How does a protein grip a patch where leucine and alanine side chains lie among charged groups, and where glycines offer little but backbone? That was the problem facing a nanobody at a site of helices and loops on MoaD, a molybdenum cofactor biosynthesis protein from unclassified Gammaproteobacteria.

The target sequence: MSTVTVWIPPALRGFVDGAHEMKVEASDVSSALAAVGRDHAGFLNRVLAPDGTLRPLVNIYVDEDNIRELQGLETPLADGRSVAIIPAIAGG

The starting nanobody: EVQLVESGGGVVQPGGSLRLSCVASRITGPILILAWYRQTPGNQRDWLATIFSDGDTYYADSVKGRFTVSRDNAKNTVYLQMNSLRPEDTALYYCRDILTHYWGQGTLVTVSS

Backbone model:
């Protein structure tokens, strides 16, 4: 279990009570998302597709690396890592 | 630690209805995303429906309009209401906790005259 910082993009802040970031205990990306979603009911639906995969217009970076180039949602997290959620929105 | 138990399966005639339940036991937190799947012998498990913690639901085209997923957060239970059942709905039905990857043991639904 590692302490990591989840960075919340402006478009999603309404789902997390306006937070810009959250420190959570998580061992991988999926557990970090679960930690955020535990208290913020609408958050996970904005990030994950119904089959549990990352939505196509959402990217997640661990530090500077896109998890699509790593182990996806199972990408392990070390202490002090940043998990940045970056939605790609094409004009509405 | 999460353990999922499906129930409510049985034998029903075509056109009938069943309600399946998926109960999380030994749970230390709420079910955040739960999906229902089904499997026939020799085939992969097919996704049917998903419900998120905010109550939003999604369905495969094959069951849309006939199946409804719902949740009772106080009981950590998710339901699958199956209406207008057809013989091709005969399968072993599973629930899955998407984020923890746990599967239930399955409950058998048989639709036959």

All structures here were modeled, so every effect on binding should be read as a prediction. Numbering runs sequentially along each chain, not by an antibody scheme. Mutations were always in the nanobody, and each mutant was made from and compared with the baseline, the best design up to that point.

The first mutant, L99A, shortened a CDR3 leucine that rested on target A34 and L44. Computed binding went down. The alanine's backbone hydrogen-bonded to target S30, and nanobody H101 picked up contacts, but these apparently could not replace the lost nonpolar packing.

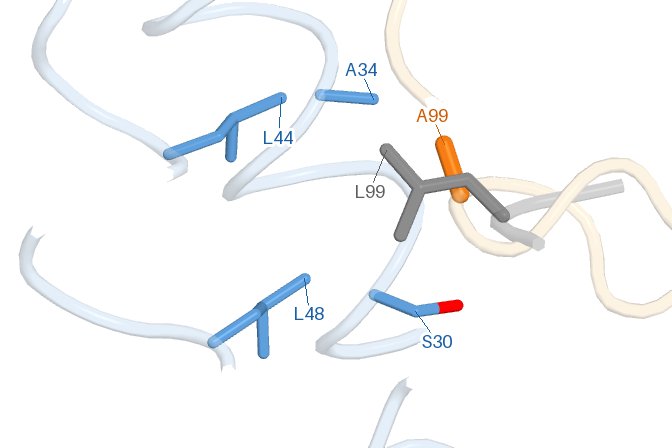
L99A beside target S30, A34, L44 and L48, with the old side chain gray, the new one orange and target residues blue. Each close-up shows one of several predicted models, with close polar atoms joined by dashes; some don't hold up in repeat predictions, and the text doesn't count them.

In CDR2, Y58L replaced a tyrosine that hydrogen-bonded to target N45 and lay against both N45 and P50. This was predicted to be strongly deleterious. No reliable binding arrangement emerged, so the need for the ring or its hydroxyl could only be inferred.

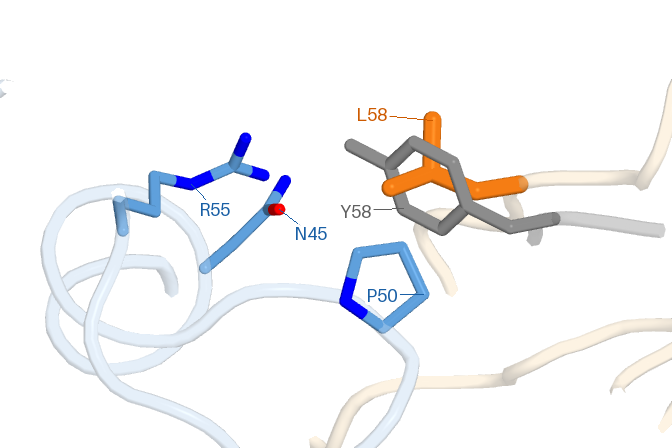
Y58L with target N45, P50 and R55.

F52Y/I98H changed two loops at once. In CDR2, F52 touched target L44, N45 and P50, while in CDR3, I98 touched target G52. Predicted binding improved, and the pair entered the baseline. The tyrosine kept the ring's contacts and added hydrogen bonds to the backbone of target L48 and A49. The histidine met target D51 and G52 and bonded to the P50 backbone. Either mutation may have helped by giving backbone groups a polar partner.

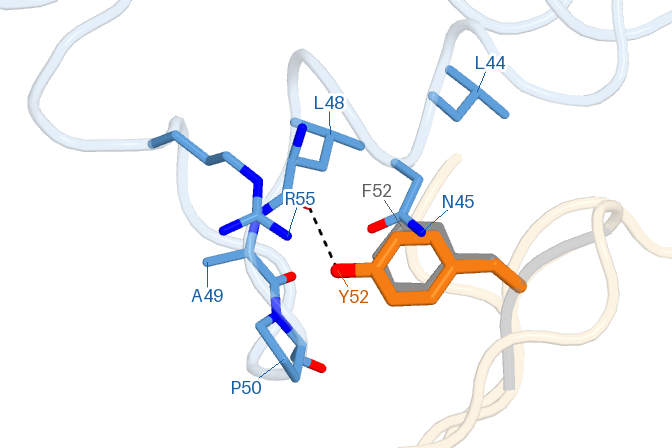
F52Y among target L44, N45, L48, A49 and P50.

Next came T28I, at a CDR1 threonine that only grazed target R38. The mutation was predicted to be neutral and was not kept. Although nanobody H98 lost its bond to target P50, the isoleucine itself found no lasting contact, suggesting a peripheral position.

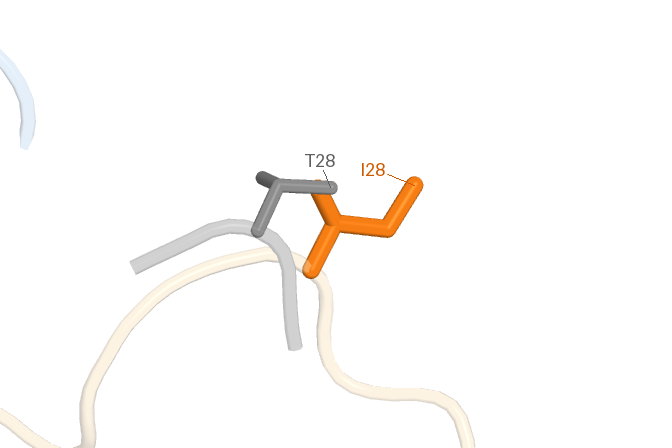
T28I, with no target residue near enough to draw.

S53N lengthened a CDR2 side chain that hydrogen-bonded to the backbone of target A41. Computed binding went up, and the mutation was carried forward. Asparagine leaned on A41 and bonded instead to the backbone of target G37, perhaps a better fit for its longer reach. Meanwhile, nanobody framework residue W47 gained a bond to the target P50 backbone as H98 lost its own.

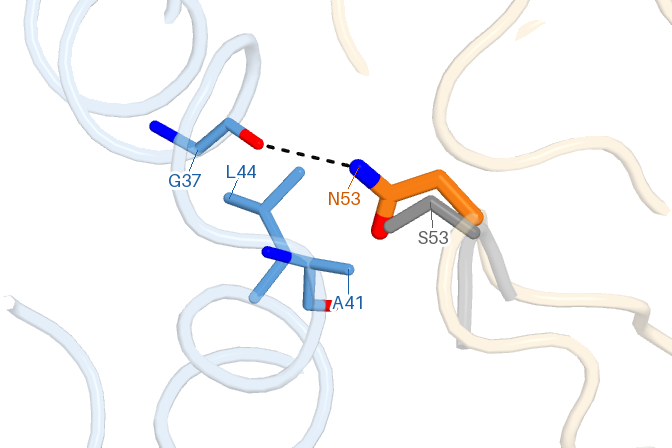
S53N near target G37, A41 and L44.

I33N/L99A altered the CDR1 isoleucine lying on target L44 and L48, along with the leucine that covered target A34 and L44 and bonded through its backbone to S30. The pair was predicted to destabilize the complex greatly. Both replacements hardly reached the target, probably leaving its hydrophobic patch poorly covered.

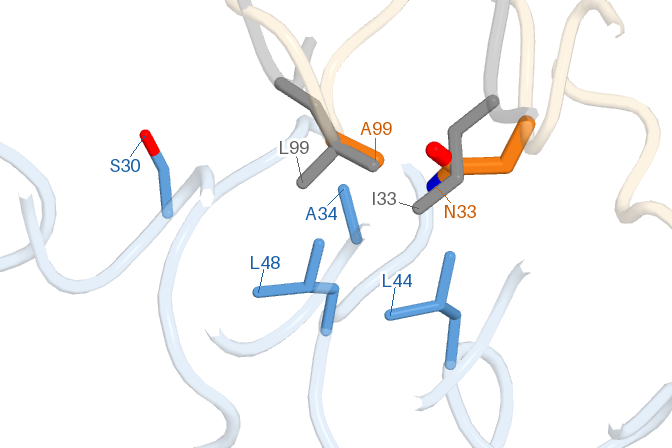
I33N/L99A with target S30, A34, L44 and L48.

I33Q/H98I put glutamine in place of that same isoleucine and removed the histidine, which then touched target D51 and G52 and bonded to the G52 backbone. Predicted binding was sharply reduced. Glutamine only brushed target L44, the restored isoleucine settled on target L48, and nanobody L99 lost its backbone bond. An amide again seemed a poor match for the target's leucines, though position 33 was never changed alone.

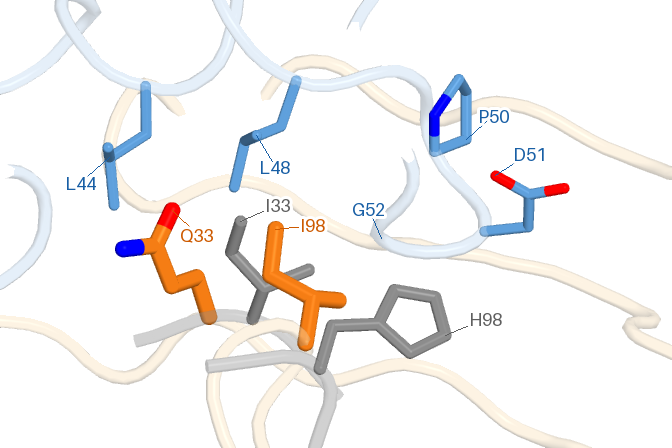
I33Q/H98I with target L44, L48, P50, D51 and G52.

Within CDR3, L99M/H101F exchanged the leucine at target S30, A34 and L44 and a histidine that touched target E74. The combination was predicted to be beneficial and became the baseline. Methionine retained the leucine's contacts and extended to target L33 and L48, while phenylalanine spread across target S30, L73 and E74. Broader nonpolar coverage, from either or both, was the likely reason.

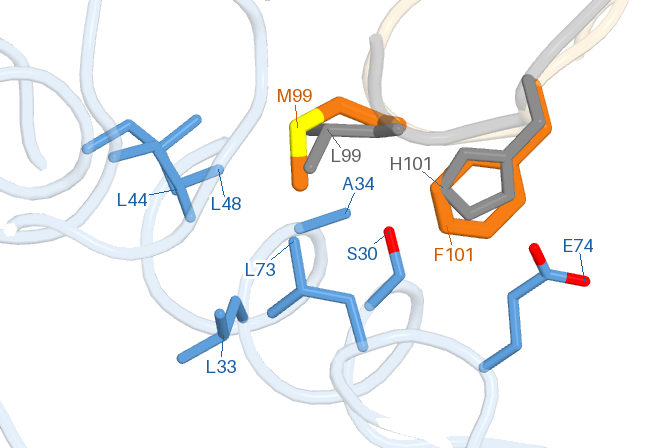
L99M/H101F against target S30, L33, A34, L44, L48, L73 and E74.

H98I was then tried alone, removing the histidine from target D51 and G52. Computed binding went down. Isoleucine reached only G52, and nanobody W47 lost its bond to target P50. A polar ring evidently suited this aspartate-bearing loop better than a branched hydrocarbon did.

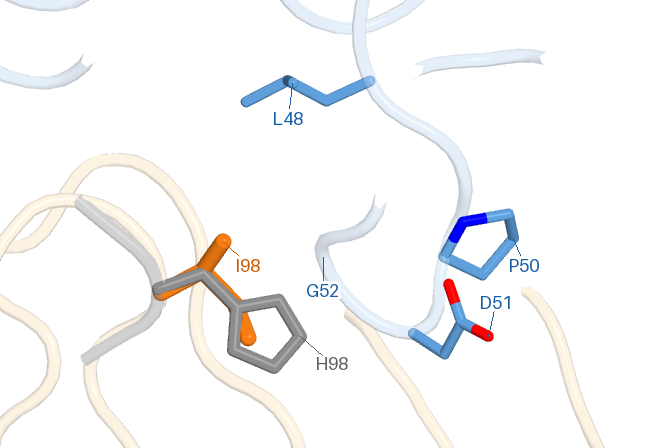
H98I beside target L48, P50, D51 and G52.

In CDR1, P30Y/I31L replaced a proline that skimmed target R38 and an isoleucine with no consistent partner. Together they were predicted to be harmful. Tyrosine lay against R38 and leucine remained unengaged, so the contacts did not explain the decline.

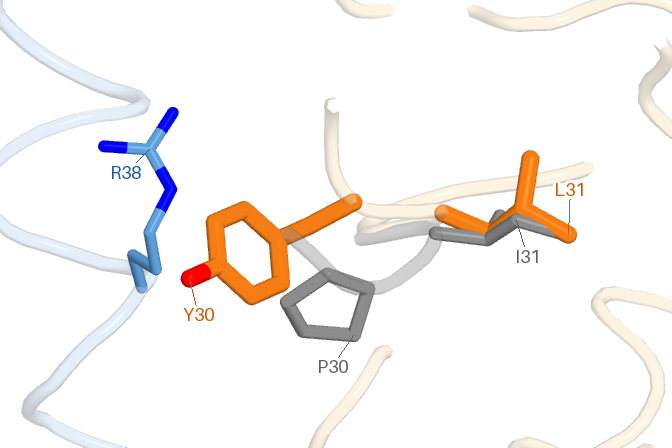
P30Y/I31L near target R38.

M99A cut back the methionine that spanned target L33, A34, L44 and L48 and made a backbone bond to S30. Predicted binding was reduced. Alanine kept only faint contact with S30 and A34, and although nanobody H98 regained its bond to target P50, the patch again appeared to need a long nonpolar side chain.

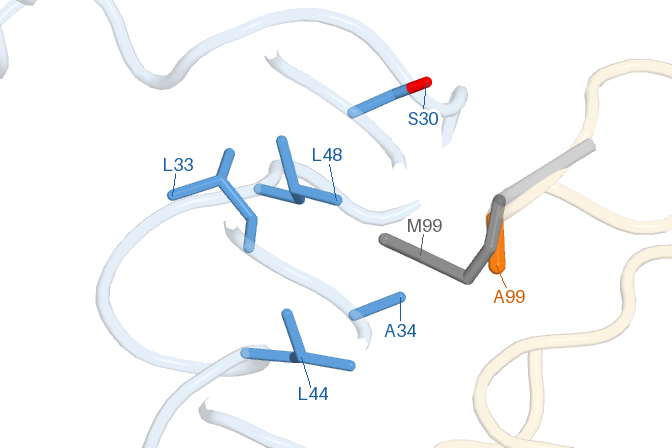
M99A with target S30, L33, A34, L44 and L48.

With N53H, a ring replaced the amide that bonded to the target G37 backbone. This was predicted to destabilize the complex. Histidine rested on target R38 without that bond, and nanobody D54 lost a bond to target N45. The geometry of the hydrogen bond probably mattered more than polarity alone.

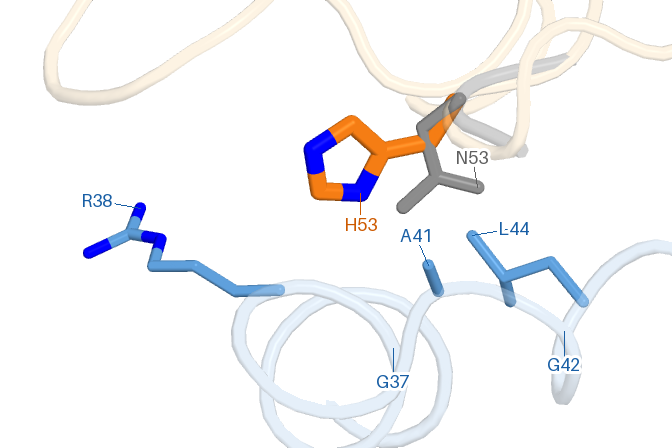
N53H among target G37, R38, A41, G42 and L44.

L32S/Y58R changed a CDR1 leucine on target A34 and L44, plus the tyrosine that bonded to target N45 and covered P50. Computed binding went down steeply, and the complex could not be modeled with confidence. Lost packing was plausible at both positions. The result echoed Y58L, but the serine's share could not be separated out.

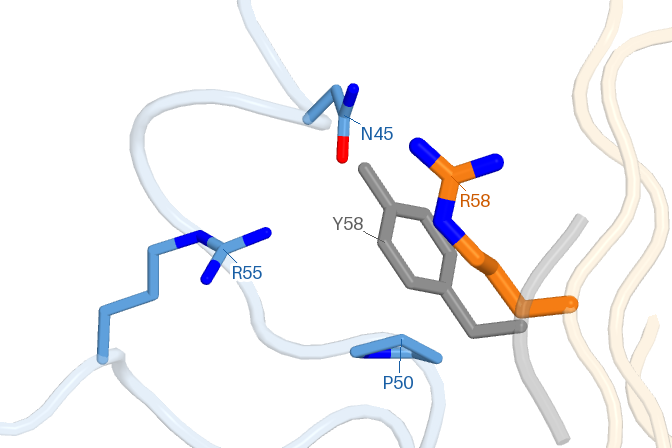
Y58R with target N45, P50 and R55.

P30Y/F101H revisited the proline at the edge of target R38 and the phenylalanine on target S30, L73 and E74. Predicted binding was essentially unchanged, and the baseline stood. Tyrosine scarcely met R38. Histidine kept E74 and hydrogen-bonded to S30, while nanobody H98 bonded to target P50. Polar contacts may have offset lost packing, hinting that methionine had contributed more to the gain from L99M/H101F.

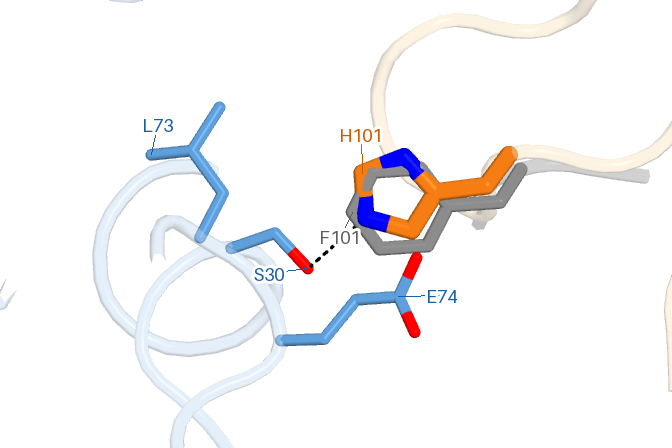
F101H beside target S30, L73 and E74.

T28I/D54S combined the threonine near target R38 with a CDR2 aspartate that touched target A41 and G42 and bonded to N45. The pair was predicted to stabilize the complex, and both mutations were kept. Isoleucine had no regular partner, serine touched only A41, and nanobody Y58 regained packing against target N45. Since T28I had been neutral earlier, D54S was the likelier contributor, perhaps by sparing a charged group the cost of shedding water.

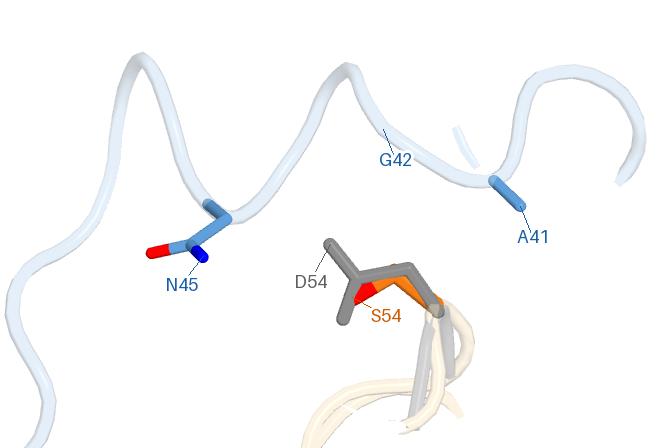
D54S near target A41, G42 and N45.

P30D/Y52L replaced the proline, now resting on target R38, and the tyrosine that covered target L44, N45 and P50 while bonding to the L48 and A49 backbone. The mutant was predicted to be very harmful. Aspartate made no persistent contact, leucine retained only N45, and nanobody D56 and Y58 each lost an interaction with that asparagine. Removing the central ring and its hydroxyl was the likelier cause, though neither mutation was isolated.

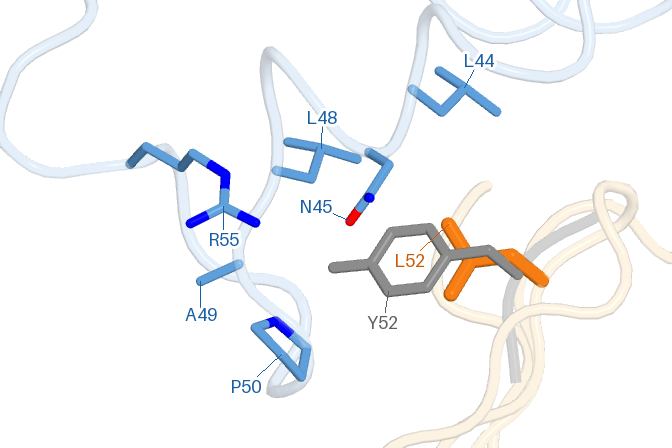
Y52L among target L44, N45, L48, A49 and P50.

The best design overall therefore carried T28I/F52Y/S53N/D54S/I98H/L99M/H101F. Its predicted binding was far better than that of the starting nanobody, and its interface was modeled with confidence.

Its sequence: EVQLVESGGGVVQPGGSLRLSCVASRIIGPILILAWYRQTPGNQRDWLATIYNSGDTYYADSVKGRFTVSRDNAKNTVYLQMNSLRPEDTALYYCRDHMTFYWGQGTLVTVSS

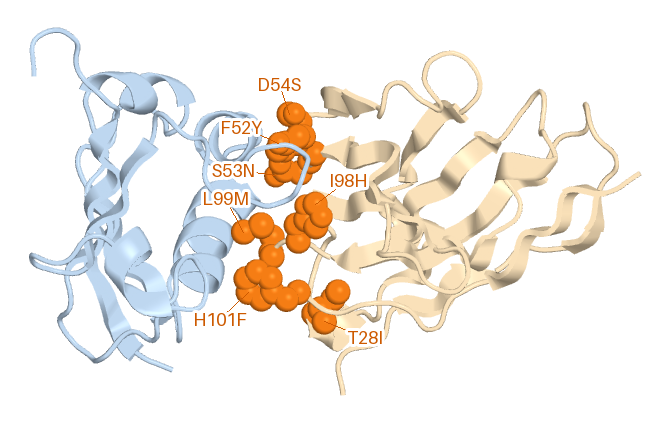
The whole final complex, with the target pale blue, the nanobody pale orange and side chains that differ from the start as orange spheres.

So what did this target want? The predictions favored nonpolar cover for target L33, A34, L44 and L48, supplied by nanobody L32, I33 and a long M99. They also favored tyrosines at nanobody positions 52 and 58, combining packing with hydrogen bonds along the target stretch from N45 to P50, supported by the binder's unchanged W47, T50 and D56. Around that core, the preferred binder had an asparagine at 53 to reach target backbone, a histidine at 98 and probably a small neutral residue at 54, while 101 seemed to accept phenylalanine or histidine.

The predictions argued against alanine at 99, histidine at 53, isoleucine at 98 and loss of the tyrosine at 58. On the less direct evidence of paired mutations, they also disfavored polar residues at 32 or 33 and leucine at 52. Changes at the CDR1 fringe, positions 28, 30 and 31, showed no clear predicted benefit of their own.